The binder, a nanobody, covers a mixed surface on a bacterial GFA family protein: strands bearing aromatic side chains, loops rich in glutamate, and a tryptophan at the very end of the chain. All structures and outcomes here are computed, and none has been confirmed by experiment.

The target sequence is: MAAGRCLCGGVRYEIAGELAQPIACHCSQCARTSGNFAAMAACKSEDLRLSAAETLRWYQSSENAQRGFCSRCGGNLFWKTVPGVETYVTVGTLDRPTGLRLSEHIYVGSKSDFYDLTDGLPQKHEW

The starting nanobody is: EVQLVESGGGLVQPGGSLRLSCAASGFTYVIIGDSWVRQAPGKGLEWIGRINFFGDKKYNPSLKSLVTISRDNSKNTLYLQMNSLRAEDTATYYCAREVAIFPFGNRRSREKELYWGQGTTVTVSS

Modelled complex:
């Protein structure tokens, strides 16, 4: 069972199921919310359990998507569609060791100019 | 059960305008993008355009000045506005939806699935 938290611990979660291998999303929203890009791993929303949610807030980042973050420390933890059955967790918020490896890059067509992708992983212009 | 249903086709005079609708239902996976495609009688499929998850639009360059794709997420409906219609725009018009399928287990890569509607027929004739 994987578990994670924001920096301050105001948001804590457990995942009672499988996590997919992470993807790195380079879209402009992920750049602005995560500082560079977001490495995210999907789980079934029904498997995500919040053990602390005191500081959890949701931002409607597009008509059908919400981003969960900690209002105290600013940590970005979650992305999900509404409606939808999957939640993506920001893998940097997972407790180590994660046992996960980055599998691909998406939205490289809008990637920021200040870094290069050199890891040899698949790169997709959009998703 | 996922479903895409096109509507709004019919007979229209040359120079006229028409708006097609594509009502979507039952989709629970991440929607990567929606497209309009047409097929004139006896011809192959012709891509019209696409609107992605973020609302970015791309069009077939030969049709760009004639069509506009839009989406109303509150109604789960995709639209195709067509203006200055000509006889060569006579076709069956389809919407298509691409979703990201999340294969849990030992699979490392995401799969995509493409869903099609049944089509709506547009006839441009005087």
């Amino acid at each position: 069972m994987a578990a994670g938290r924001c920096l301050c611990g105001g948001v804590r979660y457990e995942i009672a199921g499988e996590l997919a291998q992470p993807i790195a999303c380079h879209c402009s929203q992920c750049a602005r919310t995560s500082g560079n890009f977001a490495a995210m791993a999907a789980c079934k929303s029904e498997d995500l359990r919040l053990s602390a949610a005191e500081t959890l807030r949701w931002y409607q980042s597009s008509e059908n998507a919400q981003r969960g973050f900690c209002s105290r420390c600013g940590g970005n933890l979650f992305w999900k569609t509404v409606p939808g059955v999957e939640t993506y967790v920001t893998v940097g918020t997972l407790d180590r060791p994660t046992g996960l490896r980055l599998s691909e890059h998406i939205y490289v067509g809008s990637k920021s100019d200040f870094y290069d992708l050199t890891d040899g992983l698949p790169q997709k212009h959009e998703w | 059960e996922v479903q895409l249903v096109e509507s709004g086709g019919g007979l229209v005079q040359p120079g006229g305008s028409l708006r097609l609708s594509c009502a979507a239902s039952g989709f629970t996976y991440v929607i990567i993008g929606d497209s309009w495609v047409r097929q004139a009688p006896g011809k192959g499929l012709e891509w019209i355009g696409r609107i992605n998850f973020f609302g970015d639009k791309k069009y077939n360059p030969s049709l760009k000045s004639l069509v506009t794709i839009s989406r109303d997420n509150s109604k789960n409906t995709l639209y195709l506005q067509m203006n200055s219609l000509r006889a060569e725009d006579t076709a069956t018009y389809y919407c298509a939806r691409e979703v990201a399928i999340f294969p849990f287990g030992n699979r490392r890569s995401r799969e995509k699935e493409l869903y099609w509607g049944q089509g709506t027929t547009v006839t441009v004739s005087s």

Numbering runs sequentially along each chain and follows no antibody scheme. At the start, the binder's first binding loop, CDR1, sets Val30 among the target's Trp79, Thr81, Tyr88 and Trp127. In CDR2, Arg50 and Asn52 engage target Glu126, while in CDR3, Phe102 and Phe104 cover a patch formed by target Ala20, Ala42 and Lys44.

Compared with the starting design, does the Tyr29→Arg/Phe104→Tyr mutant bind better?

No, predicted binding is on a par, and neither change is kept. Arg29 makes a salt bridge with target Glu86, where tyrosine only rested against it. Tyr104 leaves target Lys44 to spread over Glu18, Leu19, Ala20, Ala42 and Cys43, and hydrogen-bonds to Glu86. Binder Arg110 lets go of target Tyr88, which may offset these additions.

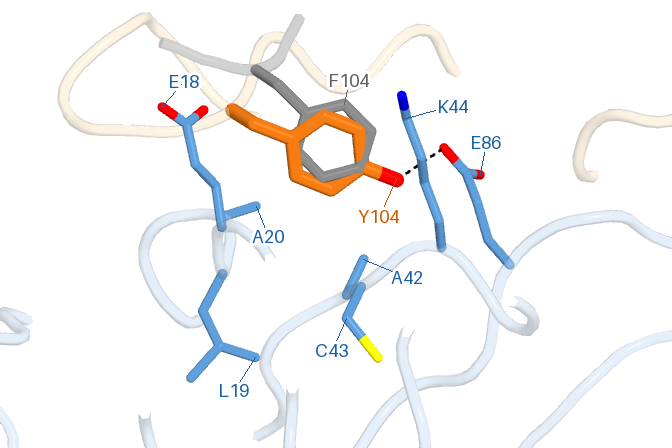
Phe104→Tyr, with the old side chain gray, the new one orange, and target residues including Glu18, Lys44 and Glu86 blue. Only one of the repeated predictions is pictured each time, with dashes for its possible hydrogen bonds; the text counts only contacts that most of the models share.

If we make Phe102→Thr, do we lose affinity?

No, we are predicted to gain it, and this becomes the best design so far. Phenylalanine lay against target Ala20 and Ala42, whereas the small, polar threonine hydrogen-bonds to Glu86. Binder Phe104 takes over both alanines, so the loop seems to gain a polar partner while keeping that nonpolar patch covered. A backbone hydrogen bond from binder Thr28 to target Val85 is lost.

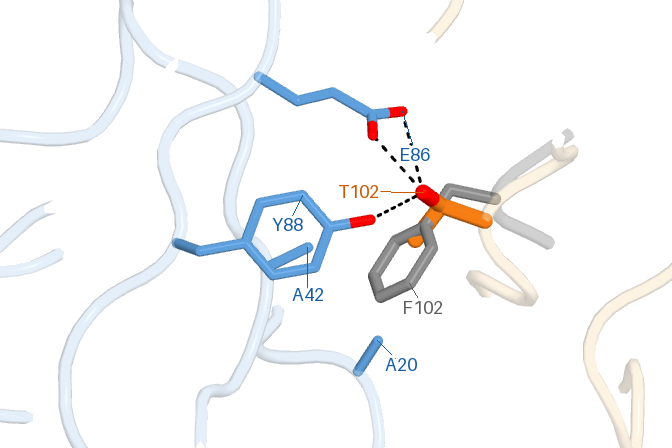
Phe102→Thr beside target Ala20, Ala42, Glu86 and Tyr88.

Should I prioritize Val30→Trp/Ile32→Ser/Phe53→Thr when choosing binders to make?

No, set it aside; predicted binding falls sharply. Trp30 still reaches target Trp79, but neither it nor Ser32 holds Trp127 as valine and isoleucine did. Thr53 trades broad contact around target Trp79 for a hydrogen bond to Ser62. The whole binder shifts, and its Ala100 also leaves Trp127. Lost nonpolar contact with the tryptophans is a plausible cause, though no single change can be blamed.

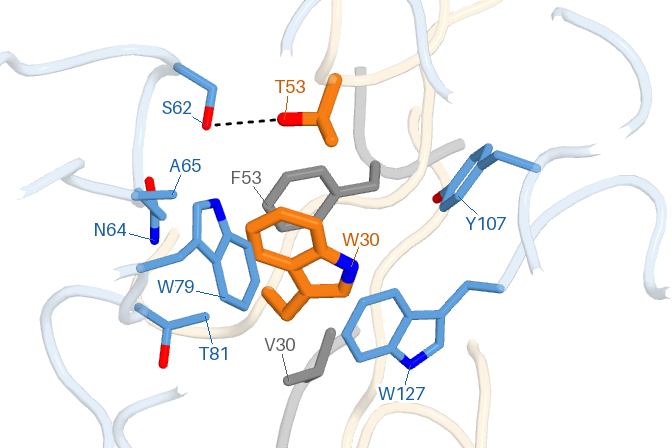
Phe53→Thr and Val30→Trp near target Ser62, Trp79, Thr81 and Trp127.

Does Arg50→Leu/Phe104→Tyr improve on the best design so far?

No, modelled binding declines. Leucine cannot replace arginine's salt bridge to target Glu126, and binder Asn52 loses its hydrogen bond there too, while binder Phe54 slips off target Cys27 and Gln29. Tyr104 bonds to target Glu86 but gives up Ala42 and Lys44. The loosening of CDR2 looks the likelier cause.

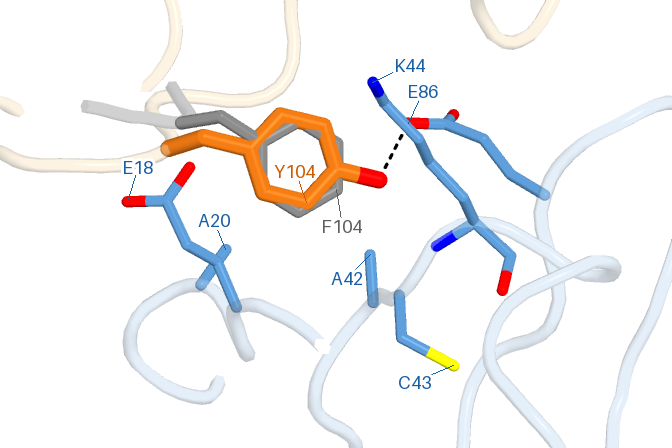
Phe104→Tyr among target Glu18, Ala20, Cys43, Lys44 and Glu86.

Would Phe53→Ile/Phe54→Leu cost us affinity?

No, predicted affinity holds, though without a gain the pair is not adopted. Ile53 keeps only target Trp79 from the old ring's partners and adds a backbone hydrogen bond to Ser62. Leu54 stays on target Cys27 and Tyr107 but leaves Gln29. Smaller hydrophobic side chains appear able to do the essential work here.

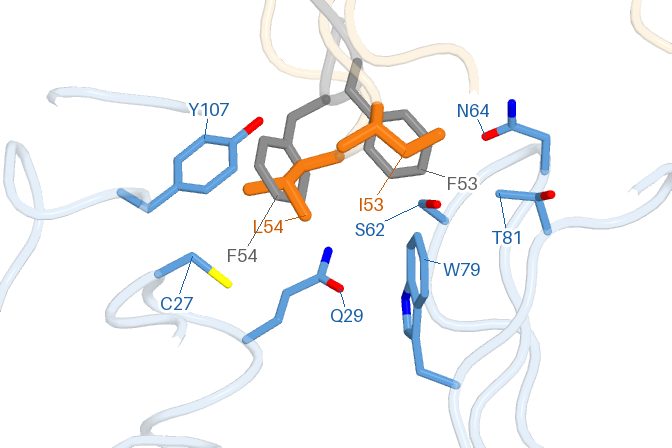
Phe53→Ile and Phe54→Leu with target Cys27, Ser62, Trp79 and Tyr107.

Is Asn52→Ile worth prioritizing?

No, move it down the list; binding is expected to fall. Asparagine's amide donates a hydrogen bond to target Glu126, whereas isoleucine can only lean against that residue. Since this change is made alone, it suggests that the charged carboxylate needs a polar neighbour here.

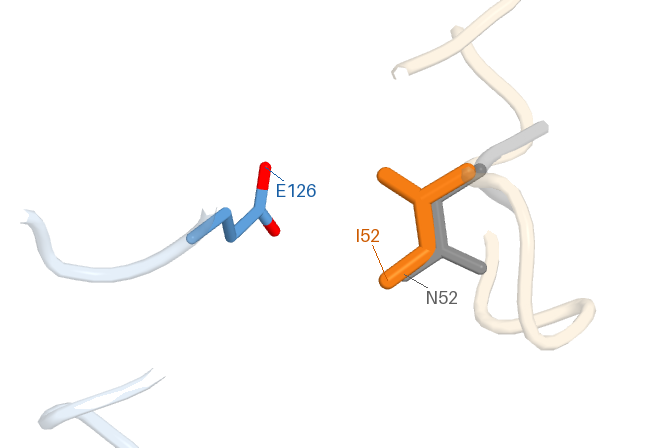
Asn52→Ile next to target Glu126.

Is binding improved in the Tyr29→Asn/Phe53→Ile/Phe104→Tyr mutant?

Yes, predicted binding improves, and all three changes are carried forward. Tyr104 retains most of phenylalanine's contacts and adds a hydrogen bond to target Glu86. Ile53 narrows its contact to target Trp79. Position 29 has no lasting partner before or after, but neighbouring Thr28 regains its backbone bond to target Val85. The credit belongs to the combination, since Ile53 and Tyr104 each appear in earlier mutants that bring no gain.

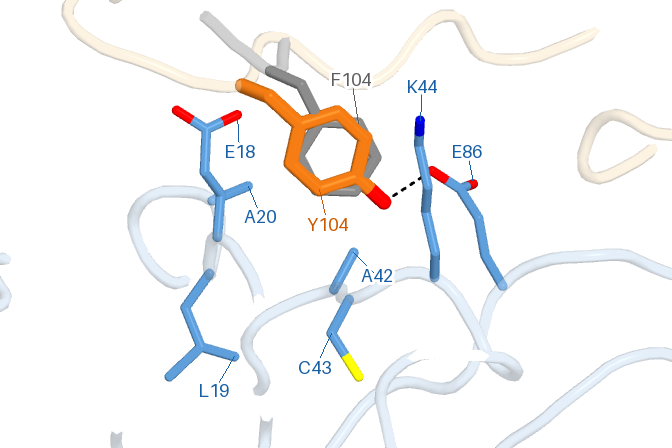
Phe104→Tyr with target Glu18, Ala20, Cys43, Lys44 and Glu86.

If we make Val30→Pro/Thr102→Phe/Arg110→Ser, is affinity lost?

Yes, computed affinity falls. Pro30 keeps target Trp79 but exchanges Thr81 and Trp127 for Tyr88. Phe102 gives up the hydrogen bond to target Glu86 to lie against Ile23, Ala42, Tyr88 and Trp127. Ser110 replaces a salt bridge to target Glu104 with hydrogen bonds to Glu104, Lys124 and Trp127. The new contacts do not compensate, which fits the earlier preference for threonine at 102, although the other changes may contribute.

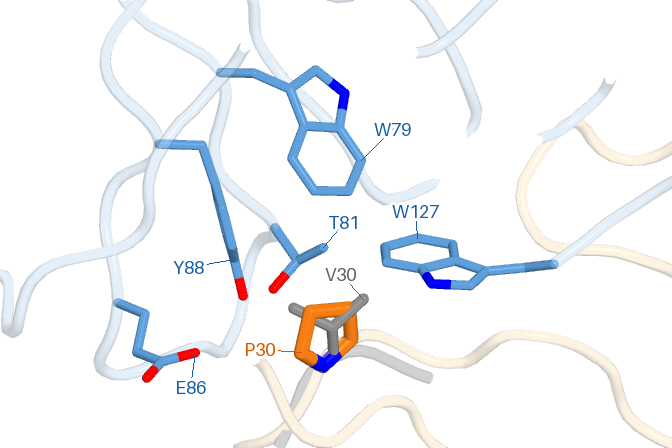
Val30→Pro amid target Trp79, Thr81, Tyr88 and Trp127.

Should Lys57→Arg move up the list of binders to make?

There is no particular reason; predicted binding is unchanged, and lysine stays. Neither side chain at this CDR2 position holds on to the target. Contacts appear elsewhere, such as binder Ile31 with target Pro83, but make no evident difference.

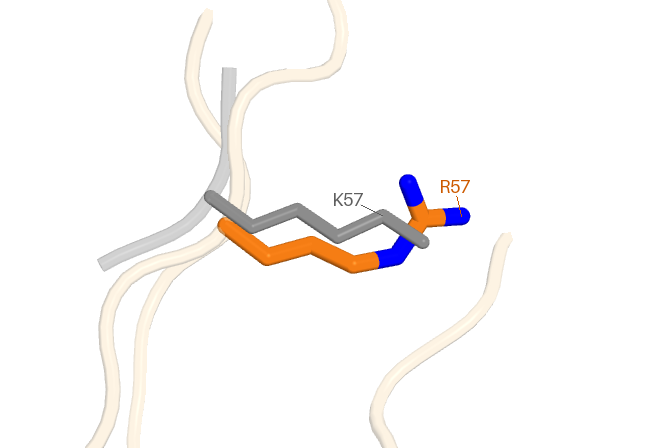
Lys57→Arg, with no target residue near enough to be drawn.

Against the best design so far, does Val30→Ser/Ala100→Met bind more tightly?

No, it is predicted to bind more weakly. Ser30 hydrogen-bonds to target Glu86 and abandons valine's place among Trp79, Thr81 and Trp127. Met100, in CDR3, rests on target Trp127 just as alanine did. This points toward position 30, where a polar bond seems a poor substitute for nonpolar contact with aromatic rings.

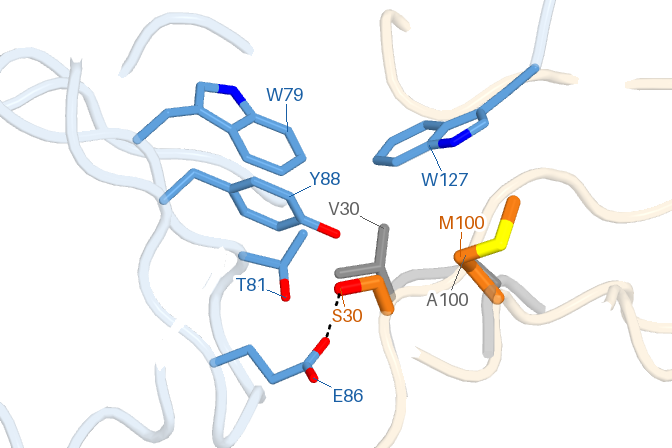
Val30→Ser and Ala100→Met near target Trp79, Thr81, Glu86 and Trp127.

Do we give up affinity with Lys112→Val?

No, modelled affinity is about the same, and the design keeps its lysine. That CDR3 residue hydrogen-bonds to the backbone of target Trp127, while valine only grazes the tryptophan. The bond seems dispensable, perhaps because a flexible lysine is nearly as well satisfied by water.

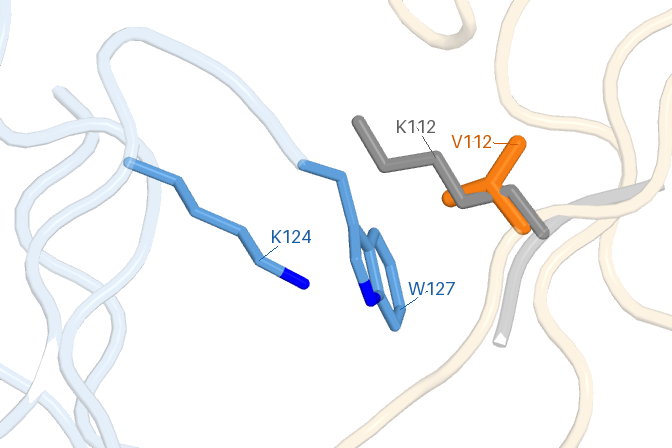
Lys112→Val beside target Lys124 and Trp127.

Does Arg50→Tyr/Tyr104→Arg deserve priority?

No, pass it over; predicted binding drops. Tyr50 offers target Glu126 a neutral hydrogen bond in place of a salt bridge. Arg104 merely brushes target Glu18, losing tyrosine's seat on Ala20, Cys43 and Lys44 and its bond to Glu86. Either loss could explain the result.

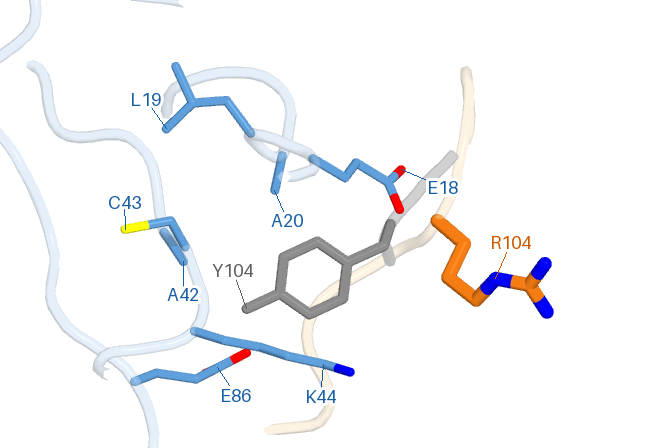
Tyr104→Arg with target Glu18, Ala20, Cys43, Lys44 and Glu86.

Does the Arg110→Met version have improved binding?

No, computed binding is level, so the change is not kept. Arginine lies on target Ile23 and pairs with Glu104. Methionine settles against target Tyr88 and Trp127, with backbone hydrogen bonds to Glu104 and Lys124. This part of CDR3 apparently has alternative arrangements of similar worth and does not require a positive charge.

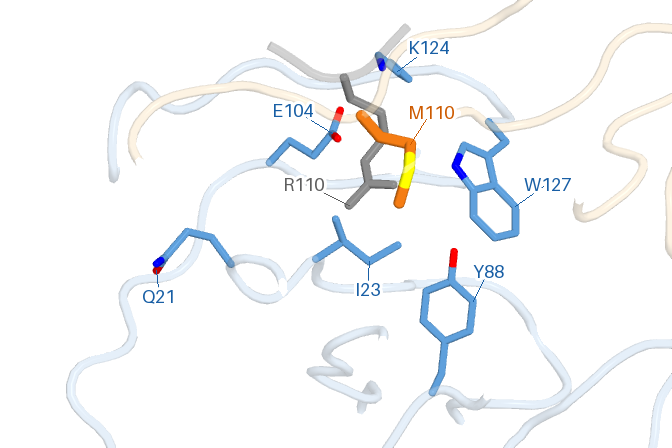
Arg110→Met among target Ile23, Tyr88, Glu104, Lys124 and Trp127.

Does affinity suffer if we make Thr28→Trp/Phe54→Leu/Tyr104→His?

Yes, predicted affinity falls steeply. Trp28 still touches target Val85 but lacks the backbone hydrogen bond, and Leu54 loses target Gln29. His104 keeps only a faint contact with target Glu18 out of tyrosine's broad footprint. Leu54 is tolerated in an earlier mutant, so suspicion falls mainly on the other two changes.

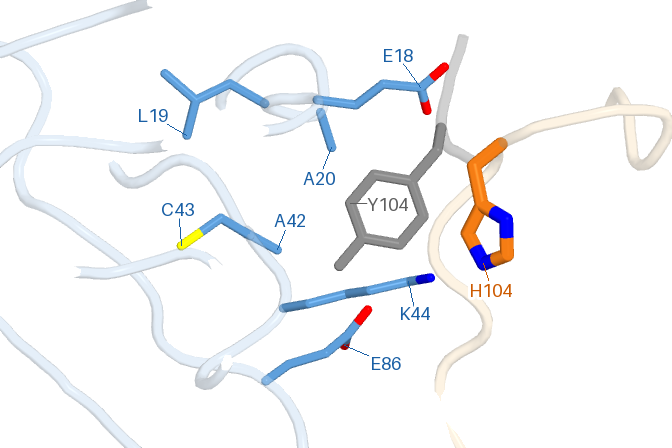
Tyr104→His near target Glu18, Ala20, Cys43, Lys44 and Glu86.

Should I put Thr28→His/Lys58→His ahead of other candidates?

Nothing argues for it; expected binding is unchanged, and the design stays as it is. His28 preserves both the contact and the backbone bond with target Val85, as suits an interaction made through the main chain. Position 58, in CDR2, only skims the target around Glu126 with either side chain.

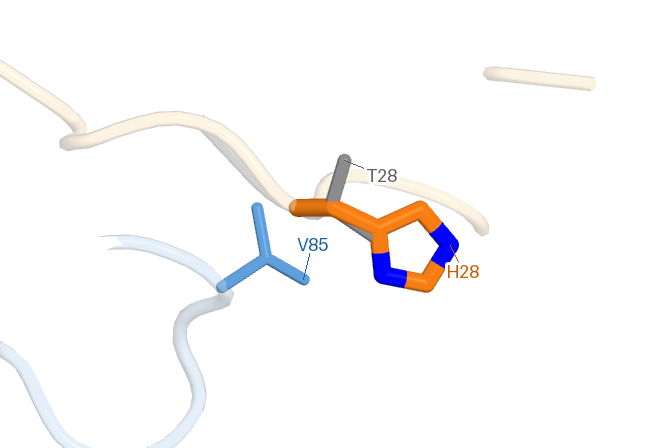
Thr28→His next to target Val85.

Does Phe54→Ile/Tyr104→Arg bind better than the best design so far?

No, predicted binding weakens. Ile54 retains target Gln29 but loses Cys27 and Tyr107, which both phenylalanine and leucine reach. Arg104 this time forms a salt bridge with target Glu86, yet again leaves the patch around Ala20 and Cys43. Charge pairing does not seem to repay the surface contact lost at these two sites.

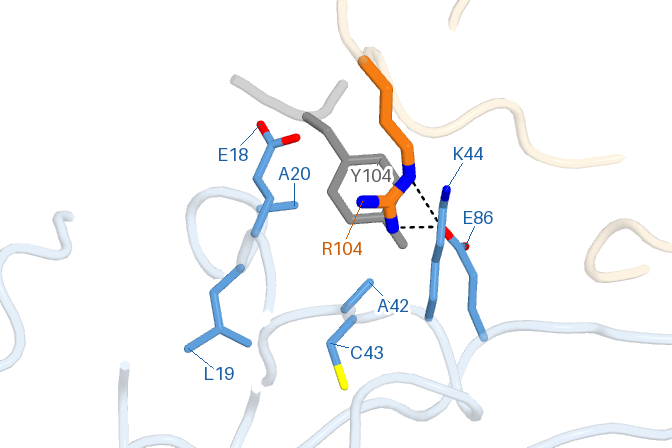
Tyr104→Arg alongside target Glu18, Ala20, Cys43 and Glu86.

If we make Pro103→Leu/Arg110→Ser, do we lose affinity?

No, predicted affinity rises, and both changes are kept. Leu103, like proline, hardly meets target Ala20. Ser110 gives up target Ile23 and the Glu104 salt bridge for glancing contacts, so the changed residues' own contacts do not explain the gain. Nearby, binder Thr102 settles against target Glu86, and binder Tyr104 adds contact with target Leu19 and a hydrogen bond to the Lys44 backbone. The pair may let CDR3 seat itself better.

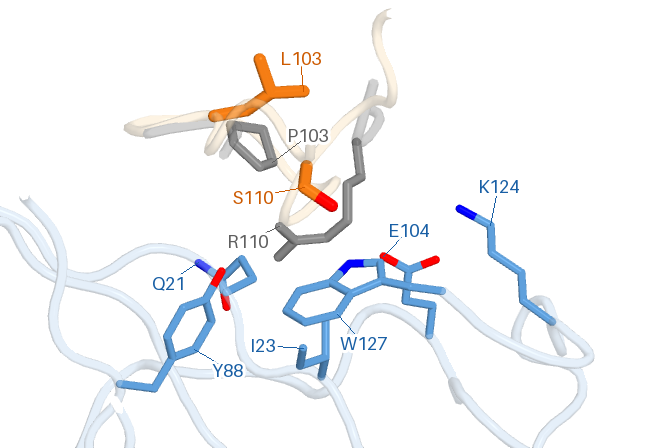
Arg110→Ser and Pro103→Leu with target Gln21, Ile23, Glu104 and Trp127.

Which design comes out best overall?

It is Tyr29→Asn/Phe53→Ile/Phe102→Thr/Pro103→Leu/Phe104→Tyr/Arg110→Ser, which is predicted to bind far better than the starting nanobody, with a confidently modelled interface.

Its sequence is: EVQLVESGGGLVQPGGSLRLSCAASGFTNVIIGDSWVRQAPGKGLEWIGRINIFGDKKYNPSLKSLVTISRDNSKNTLYLQMNSLRAEDTATYYCAREVAITLYGNRRSSEKELYWGQGTTVTVSS

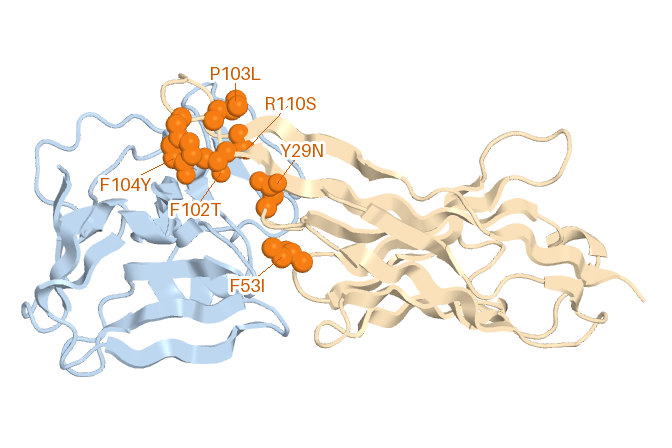
The final complex, with the target pale blue, the binder pale orange, and side chains that differ from the start as orange spheres.

What does this target want from a binder?

The predictions favor compact hydrophobic side chains against target Trp79 and Trp127, supplied by binder Val30, Ile32, Ile53 and Ala100, along with phenylalanine or possibly leucine at 54 to reach target Cys27 and Tyr107. They favor polar partners for the glutamates: binder Arg50 and Asn52 for target Glu126, and binder Thr102 and Tyr104 for target Glu86. Tyrosine suits position 104 because its ring also covers the target around Ala20 and Cys43. A backbone bond from binder position 28 to target Val85 and a hydrogen bond from framework Asn73 to target Glu63 add support.

Binder positions 57, 58, 110 and 112 tolerate substitution. The modelled results argue against tryptophan, proline or serine at 30, an uncharged residue at 50, isoleucine at 52, phenylalanine at 102, and arginine or histidine at 104, although only the changes at 52 and 102 are tested alone. Above all, they discourage giving up well-fitted nonpolar contact for a new hydrogen bond or salt bridge unless another residue covers the vacated surface.